Target, Darcynin 1 from Pseudomonadota (possibly one domain of the protein): MNLMHKFTIFMLLTATPAWLRLSRPERNRIAGETLTGALAGLDVTHQHFDAEAFCGVCSDVAVFETDDLGAYYCVIERLRDTAIFREPYFEVVQIIPAIGDGFRQFEDREAPYAA

Starting binder, a 126-residue nanobody: QVQLQESGGGLVQAGGSLRLSCAASERTLSKYAIGWFRQGPGKEREFAAAISWNGGTTYYADSVKGRFTISRDNDKNTVYLQMNSLKPDDTAVYYCAASKILNIWLSPEEEAYAYWGQGTQVTVSS

Modelled complex:
Amino acid sequence: MNLMHKFTIFMLLTATPAWLRLSRPERNRIAGETLTGALAGLDVTHQHFDAEAFCGVCSDVAVFETDDLGAYYCVIERLRDTAIFREPYFEVVQIIPAIGDGFRQFEDREAPYAA
Amino acid sequence: QVQLQESGGGLVQAGGSLRLSCAASERTLSKYAIGWFRQGPGKEREFAAAISWNGGTTYYADSVKGRFTISRDNDKNTVYLQMNSLKPDDTAVYYCAASKILNIWLSPEEEAYAYWGQGTQVTVSS
Repeated sequence: MNLMHKFTIFMLLTATPAWLRLSRPERNRIAGETLTGALAGLDVTHQHFDAEAFCGVCSDVAVFETDDLGAYYCVIERLRDTAIFREPYFEVVQIIPAIGDGFRQFEDREAPYAA
Repeated sequence: QVQLQESGGGLVQAGGSLRLSCAASERTLSKYAIGWFRQGPGKEREFAAAISWNGGTTYYADSVKGRFTISRDNDKNTVYLQMNSLKPDDTAVYYCAASKILNIWLSPEEEAYAYWGQGTQVTVSS
């Protein structure tokens, strides 16, 4: 019996001066192409959040969701070989992995033992 | 692993309107950004419009801006494409597609879309 885990990985990022020198169309093209290639064939979704106005720690947050950490690992390996991290355009400040609904899933697993 | 189904295609006169719908199996549409693509006779499939998973961002091809509106109703598990001021050049099979890139960088590239519907025919007569 395998528990279904939905992992949410918060990657806190800081944009570099190289990224900031790019035009908006160039940023959109690079990000879109890079993410498309990184996610191809893998069951991992991606979201992006602007953090600079609210956070002194990072400028951006990338969020990956998956039920397969192996797939997430492949996404990251692909991303490390792209301009995003090789130039770099972004630097990783922190990665915070979490389990979505973990406490609820734990409670459901424990239900047979409840009086 | 989402199955998509388009509906609402048909024959319409130039200047007319149609509303296409994209629905997904088992209320899974809200997990994805959705794009509409179209393929006219003898042409390559091209991007028309996209909408983020929560409806907060939309993106349109220049050829349809001001005439087409993409929207979503996640309570009904449906994305819509309202097509107004239709022209004969809008004649195509229209496909909806789901992307794993959920927001800000909505892509016009087919490669960004993992799951595709079967298509619905729109024919605009003069």

The site combines a helical surface of the target, including Asn28, Ala31, Leu35, Thr36 and Leu39, with a strand running from Thr45 to Asp50. The nanobody engages it mainly through CDR3. Binder Lys100, Leu102 and Asn103 hydrogen-bond to the target's backbone, while Ile101 and Trp105 lie against target Leu35.

All structures and binding effects here come from computation, not experiment. Residues are numbered sequentially along each chain, without an antibody numbering scheme. Every mutant alters the binder and is compared with the working design, the best one up to that point.

## Mutant 1: positions 104 and 112

Ile104→Pro with Ala112→Pro is strongly disfavored by the calculation. In the starting CDR3, Ile104 rests against target His48 and Ala112 against target Thr36, but the mutant cannot be placed reliably on the target. Proline restricts the backbone and removes its amide hydrogen, so either mutation could distort the loop. The starting sequence remains the working design.

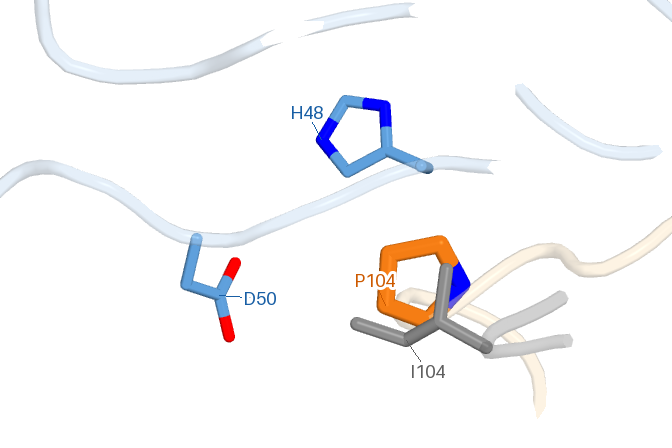
Ile104→Pro near target His48 and Asp50, with the old side chain in gray, the new one in orange and target residues in blue. The close-ups each come from a single predicted structure, whose polar contacts are dashed; the description keeps to bonds found in a majority of the models.

## Mutant 2: positions 104 and 107

Ile104→Tyr with Ser107→Leu is expected to enhance affinity greatly. Tyr104 keeps the contact with target His48 and reaches on to Asp50, forming a hydrogen bond that isoleucine's side chain cannot make. Ser107 has no stable partner, whereas Leu107 covers target Gly32, where the lack of a side chain leaves room on the helix. Binder Trp105 also gains contact with target Trp19. Either mutation could account for the gain, and both enter the working design.

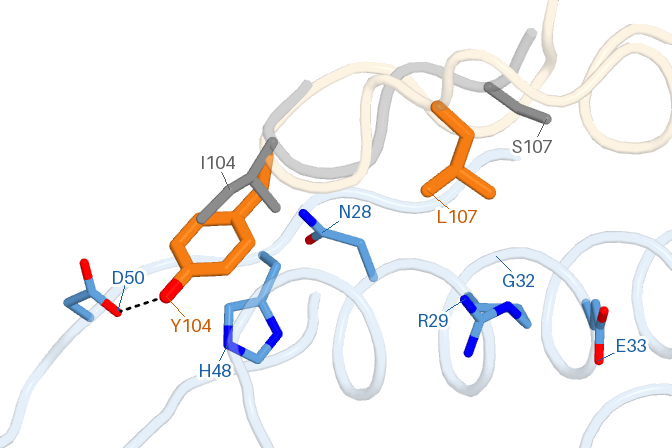
Ile104→Tyr and Ser107→Leu, with target Gly32, His48 and Asp50.

## Mutant 3: positions 102 and 107

For Leu102→Ile with Leu107→Tyr, predicted binding is sharply reduced, and no dependable complex emerges. Leu102 lies along target Thr45, His46 and Gln47 and pairs its backbone with His46. Isoleucine branches closer to the backbone and may fit differently there, while tyrosine may be too bulky for the space over target Gly32. Neither mutation is kept.

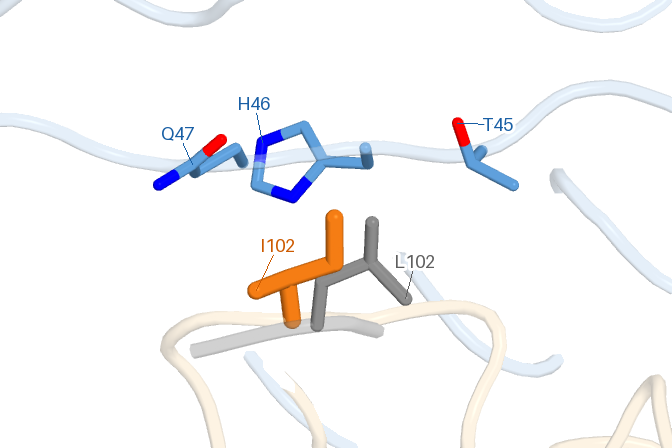
Leu102→Ile beside target Thr45, His46 and Gln47.

## Mutant 4: positions 101 and 103

The predicted effect of Ile101→Ala with Asn103→Gly is strongly negative. In the working design, Ile101 meets target Leu35 and Leu39, and Asn103 lies against Gln47 and hydrogen-bonds to the backbone of His48. Trimming both side chains probably costs hydrophobic burial and loosens the loop, although the mutant's placement is too uncertain to show this. Both original residues stay.

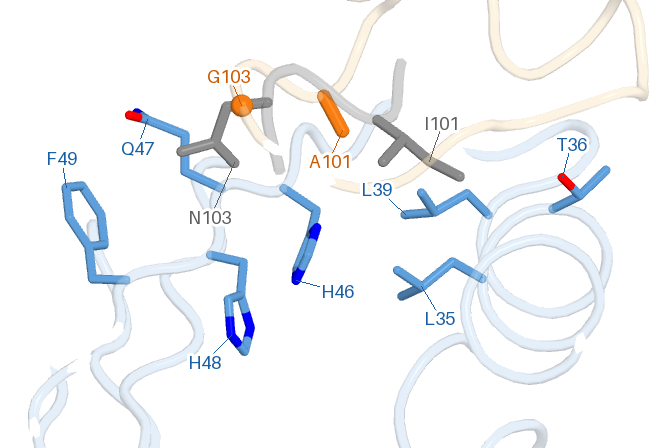
Ile101→Ala and Asn103→Gly, with target Leu35, Leu39, Gln47 and His48.

## Mutant 5: positions 102 and 111

Leu102→Thr with Glu111→Asn is predicted to be highly deleterious, leaving no well-defined binding mode. Threonine offers the target strand a smaller, more polar side chain than leucine. Glu111 only grazes target Thr36, so its contacts suggest no clear cost for replacing it. The loss cannot be assigned to either mutation, and the working design is unchanged.

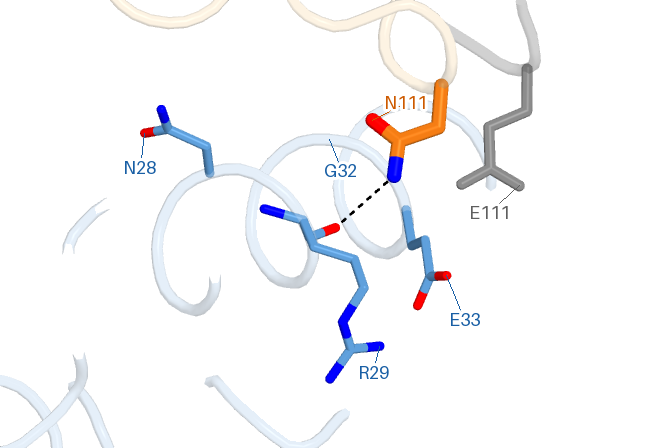
Glu111→Asn, with target Asn28, Arg29, Gly32 and Glu33.

## Mutant 6: positions 100 and 111

The calculation heavily disfavors Lys100→Gly with Glu111→Asn and finds no convincing arrangement for the complex. Lys100 normally hydrogen-bonds to the backbone of target Leu39 and Leu42, lies against Thr45 and pairs its own backbone with His46. Glycine removes that long side chain and adds flexibility. However, Glu111→Asn is shared with mutant 5 and could contribute to both losses. Both mutations are discarded.

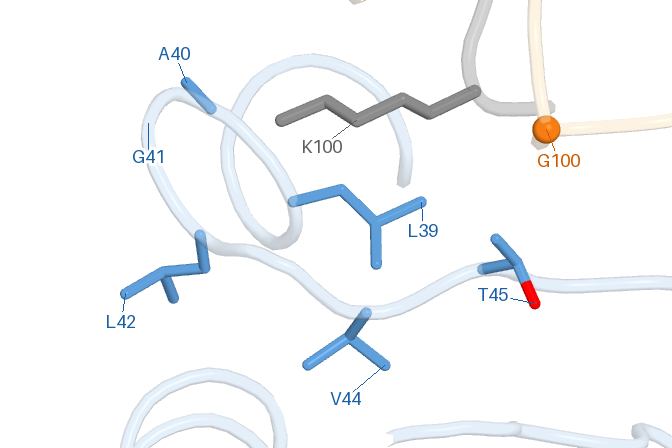
Lys100→Gly near target Leu39, Leu42, Val44 and Thr45.

## Mutant 7: positions 31 and 107

Predicted binding improves with Lys31→Arg and Leu107→Val. Valine covers target Gly32 as leucine does, keeping a nonpolar side chain on the helix. In CDR1, a marginal contact between Lys31 and target Thr45 gives way to an equally faint one between Arg31 and target Glu65. Binder Trp53 loses a hydrogen bond to target Gln47. These contacts do not explain the gain, but both mutations join the working design.

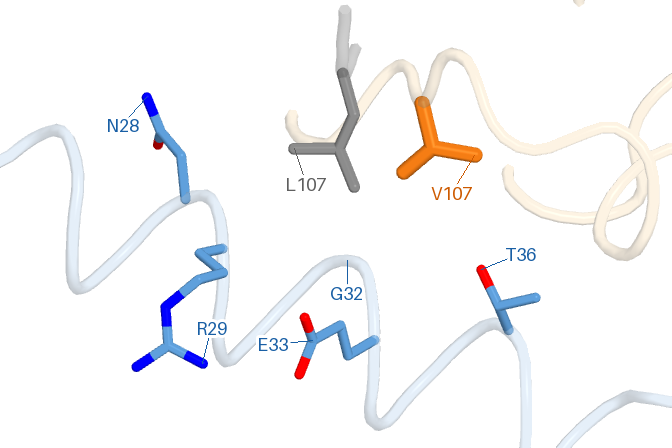
Leu107→Val, with target Asn28, Gly32, Glu33 and Thr36.

## Mutant 8: positions 102 and 105

Leu102→Thr with Trp105→Phe is favored by the calculation. Thr102 gives up leucine's packing against target His46 and Gln47, but retains the Thr45 contact and the backbone pairing, and its hydroxyl adds a hydrogen bond to the His46 backbone. The smaller ring of Phe105 leaves target Asn28 while still nestling among Trp19, Ala31, Leu35 and His48.

Elsewhere, binder Arg31 forms a salt bridge with target Asp43, Tyr32 meets target Thr45 and Trp53 meets target Gln47, while Ala112 loses target Thr36. Both mutations are carried forward. Since Leu102→Thr also appears in mutant 5, that loss probably reflects Glu111→Asn or the different surrounding sequence.

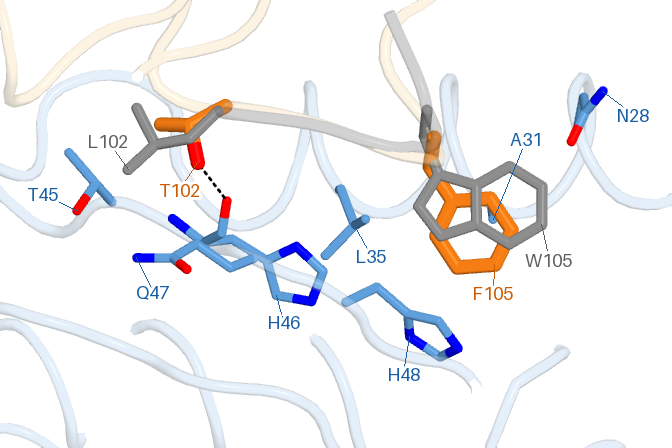
Trp105→Phe and Leu102→Thr, with target Ala31, Leu35, Thr45, His46 and His48.

## Mutant 9: positions 32 and 104

Tyr32→Arg with Tyr104→Arg is expected to reduce affinity severely. It removes one ring from target Thr45 and another from target His48 and Asp50. Arginine could in principle pair with Asp50, but no trustworthy complex is obtained. Flexible, charged side chains may be poor substitutes for these flat surfaces, and both tyrosines are retained.

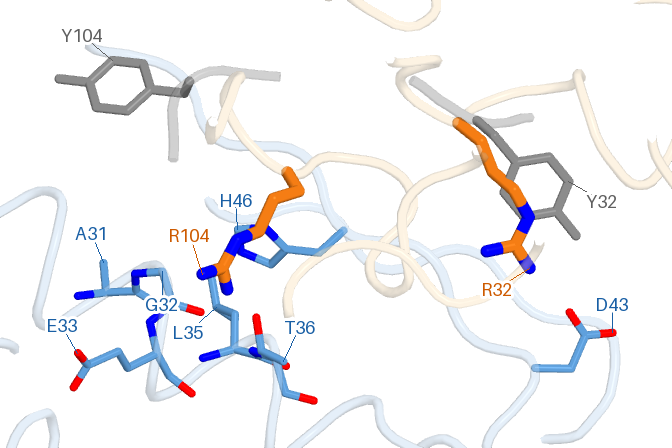
Tyr104→Arg and Tyr32→Arg, laid onto the earlier design's pose, with target Leu35, Thr36, Asp43 and His46.

## Mutant 10: positions 53 and 105

With Trp53→Tyr and Phe105→Gln, the predicted effect is large and negative, and the binder's position becomes uncertain. Tyrosine shrinks the CDR2 ring that lies against target Gln47. Glutamine puts a polar amide into the largely hydrophobic patch around target Trp19, Ala31 and Leu35. The latter seems the likelier cause, though it is not tested alone. Neither mutation is adopted.

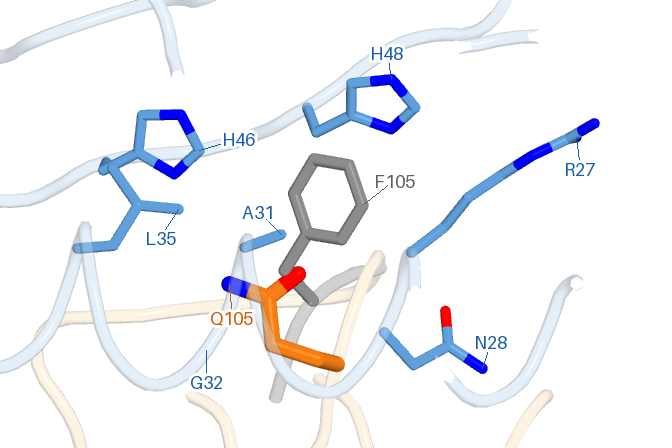
Phe105→Gln, with target Ala31, Leu35, His46 and His48.

## Mutant 11: positions 53 and 101

Trp53→Tyr with Ile101→Leu is strongly disfavored, with no reliable model of the complex. Both mutations are conservative, so the previous contacts, with target Gln47 and Leu35 respectively, explain little. The fit against Leu35 may depend on isoleucine's branching, or Tyr53 may be a liability here and in mutant 10. The working design stands.

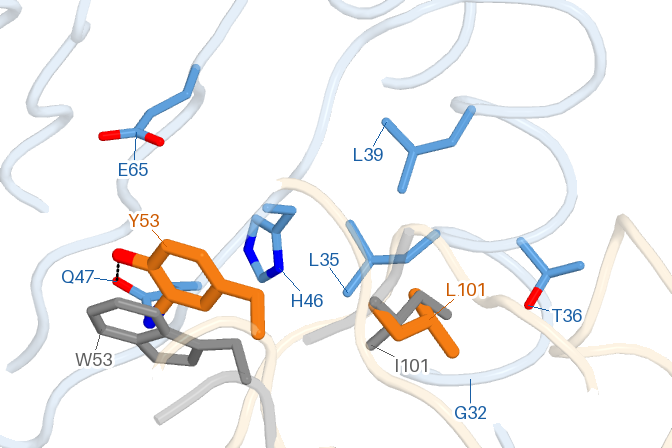
Ile101→Leu and Trp53→Tyr, with target Leu35, Leu39 and Gln47.

## Mutant 12: positions 101 and 105

Predicted binding falls steeply for Ile101→Leu with Phe105→Tyr, and the interface is left unresolved. Both original side chains touch target Leu35, so the pair alters one hydrophobic patch from two sides. Tyrosine's hydroxyl may be hard to accommodate there, but Ile101→Leu, shared with mutant 11, could be enough to explain the loss. Ile101 and Phe105 remain.

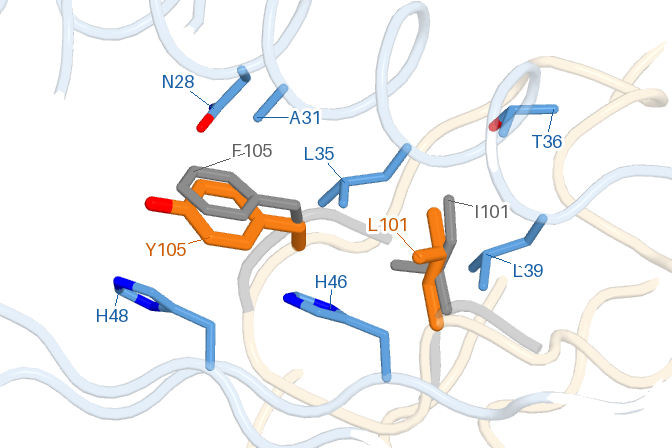
Phe105→Tyr and Ile101→Leu, with target Ala31, Leu35, Leu39 and His48.

## Mutant 13: positions 103 and 105

Asn103→Thr with Phe105→Leu is predicted to be very deleterious and yields no credible docked structure. Threonine may be too short to reproduce asparagine's hydrogen bond to the backbone of target His48. Leucine keeps position 105 hydrophobic but lacks the flat ring that spans target Trp19, Ala31, Leu35 and His48. Neither is carried forward.

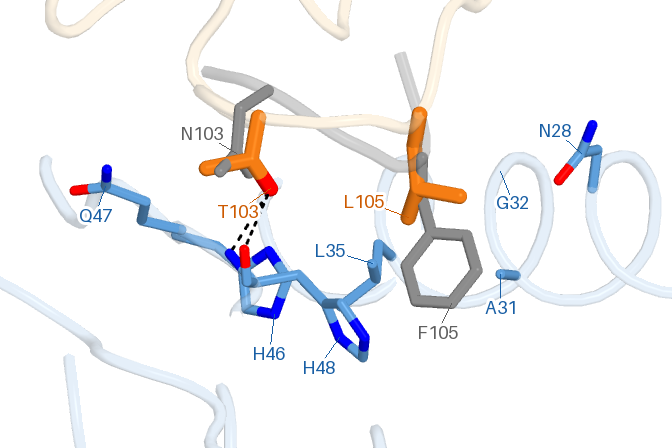
Phe105→Leu and Asn103→Thr, with target Ala31, Leu35, Gln47 and His48.

## Mutant 14: positions 53 and 107

Trp53→Asp with Val107→Leu is expected to enhance affinity. Asp53 replaces ring packing with a hydrogen bond to target Gln47, whose amide suits a carboxylate partner. Val107 by now only skims target Asn28 and Gly32, whereas the longer leucine settles against both and against Glu33. Binder Lys100 gains target Val44, although binder Glu109 comes near the like-charged target Glu33.

Both mutations enter the working design. Leucine and valine have each appeared at 107 in a favored pair, so these comparisons do not rank them independently.

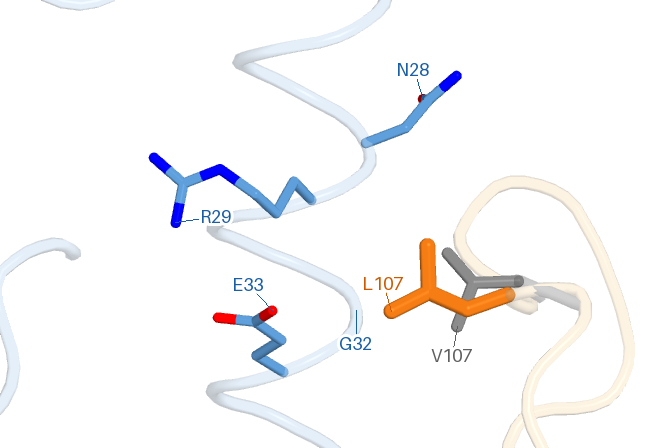
Val107→Leu, with target Asn28, Arg29, Gly32 and Glu33.

## Mutant 15: positions 102 and 104

The calculation strongly disfavors Thr102→His with Tyr104→Lys and cannot settle on a binding mode. Histidine removes the hydroxyl that bonds to the backbone of target His46 and may crowd the paired strands. Lysine removes the ring lying on target His48, as arginine does in mutant 9. The working design keeps Thr102 and Tyr104.

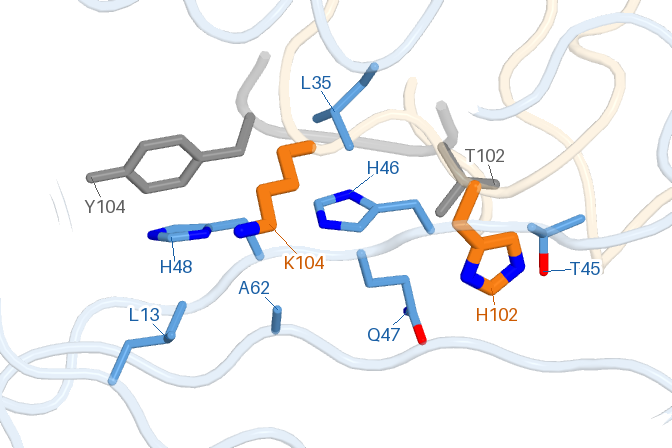
Tyr104→Lys and Thr102→His, laid onto the earlier design's pose, with target Thr45, His46, Gln47 and His48.

## Mutant 16: positions 104 and 107

For Tyr104→Lys with Leu107→Ser, predicted binding is much reduced. Lys104 still touches target His48 and forms a salt bridge with Asp50, but Ser107 has no lasting contact in place of leucine's hold on the helix. Binder Arg31 loses its salt bridge with target Asp43, and Tyr32 and Thr102 both leave target Thr45. New contacts from Ile101 to target Leu39 and from Ala112 to target Thr36 apparently do not compensate. The pair is dropped, illustrating that a new salt bridge need not improve the predicted interface as a whole.

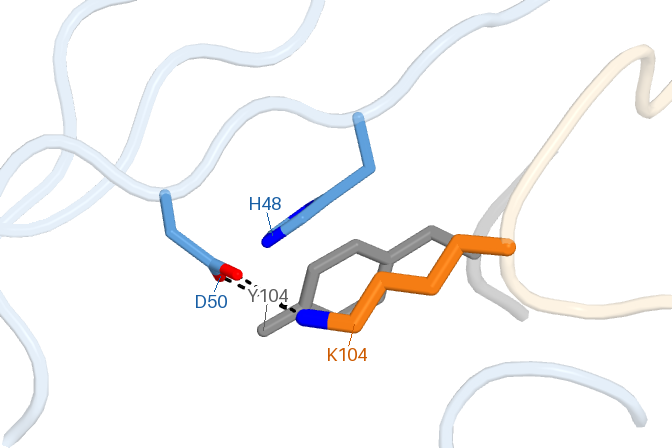
Tyr104→Lys beside target His48 and Asp50.

## Mutant 17: positions 105 and 107

Phe105→Val with Leu107→Thr is expected to reduce affinity substantially. Val105 reaches only target Asn28 and Ala31, abandoning Trp19, Leu35 and His48, and Thr107 merely brushes target Thr36. Binder Tyr104 gains target Ala31, but the links from Arg31, Tyr32 and Lys100 to target Asp43, Thr45 and Val44, respectively, disappear. The smaller side chains probably leave the helical surface underfilled. Neither mutation is kept.

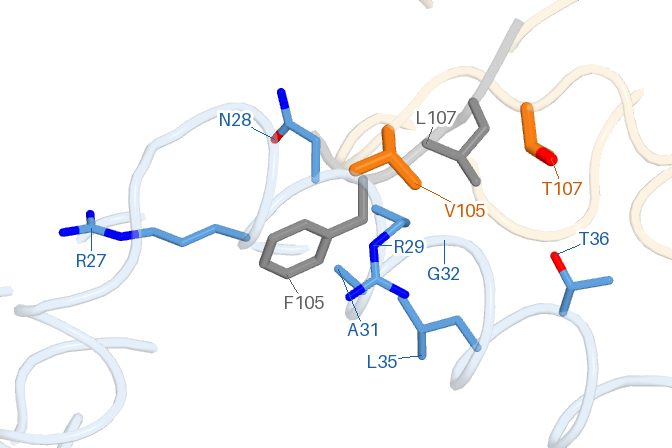
Phe105→Val and Leu107→Thr, with target Asn28, Ala31, Gly32, Leu35 and Thr36.

## The resulting design

Mutant 14 is the best design overall: QVQLQESGGGLVQAGGSLRLSCAASERTLSRYAIGWFRQGPGKEREFAAAISDNGGTTYYADSVKGRFTISRDNDKNTVYLQMNSLKPDDTAVYYCAASKITNYFLLPEEEAYAYWGQGTQVTVSS

It carries Lys31→Arg, Trp53→Asp, Leu102→Thr, Ile104→Tyr, Trp105→Phe and Ser107→Leu. Its interface is modelled with confidence, and its predicted binding is greatly improved over the start.

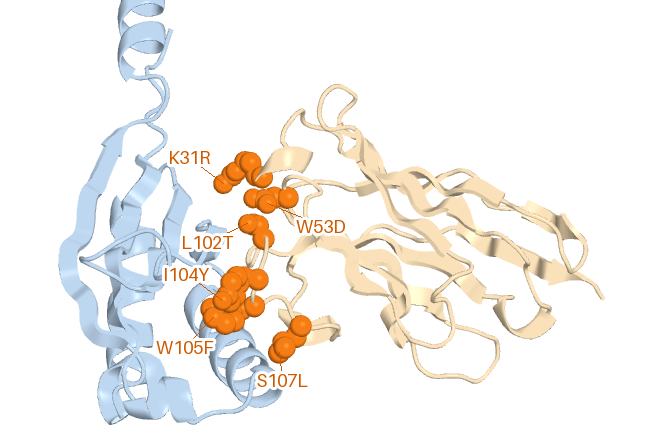
The final complex, with the target in pale blue, the binder in pale orange and side chains that differ from the start as orange spheres.

## What the target wants from a binder

The predictions favor a CDR3 that pairs with the target strand while covering the neighboring helix. Along the strand, they favor Lys100 reaching the backbone of target Leu39 and Leu42, Thr102 bonding to the His46 backbone, Asn103 bonding to the His48 backbone, and a tyrosine at 104 that combines packing on His48 with a hydrogen bond to Asp50.

On the helical side, they favor isoleucine at 101 against target Leu35, a nonpolar aromatic ring at 105 among Trp19, Ala31, Leu35 and His48, and leucine or valine at 107 over Gly32. Binder Arg31, Tyr32 and Asp53 support this core through target Asp43, Thr45 and Gln47.

Disfavored designs include those with proline or glycine introduced into CDR3, a positive charge at 104, a small or polar residue at 105, or serine, threonine or tyrosine at 107. Ile101→Leu, Trp53→Tyr and Glu111→Asn also warrant caution. Because every mutant changes two residues, these preferences are inferences from combinations.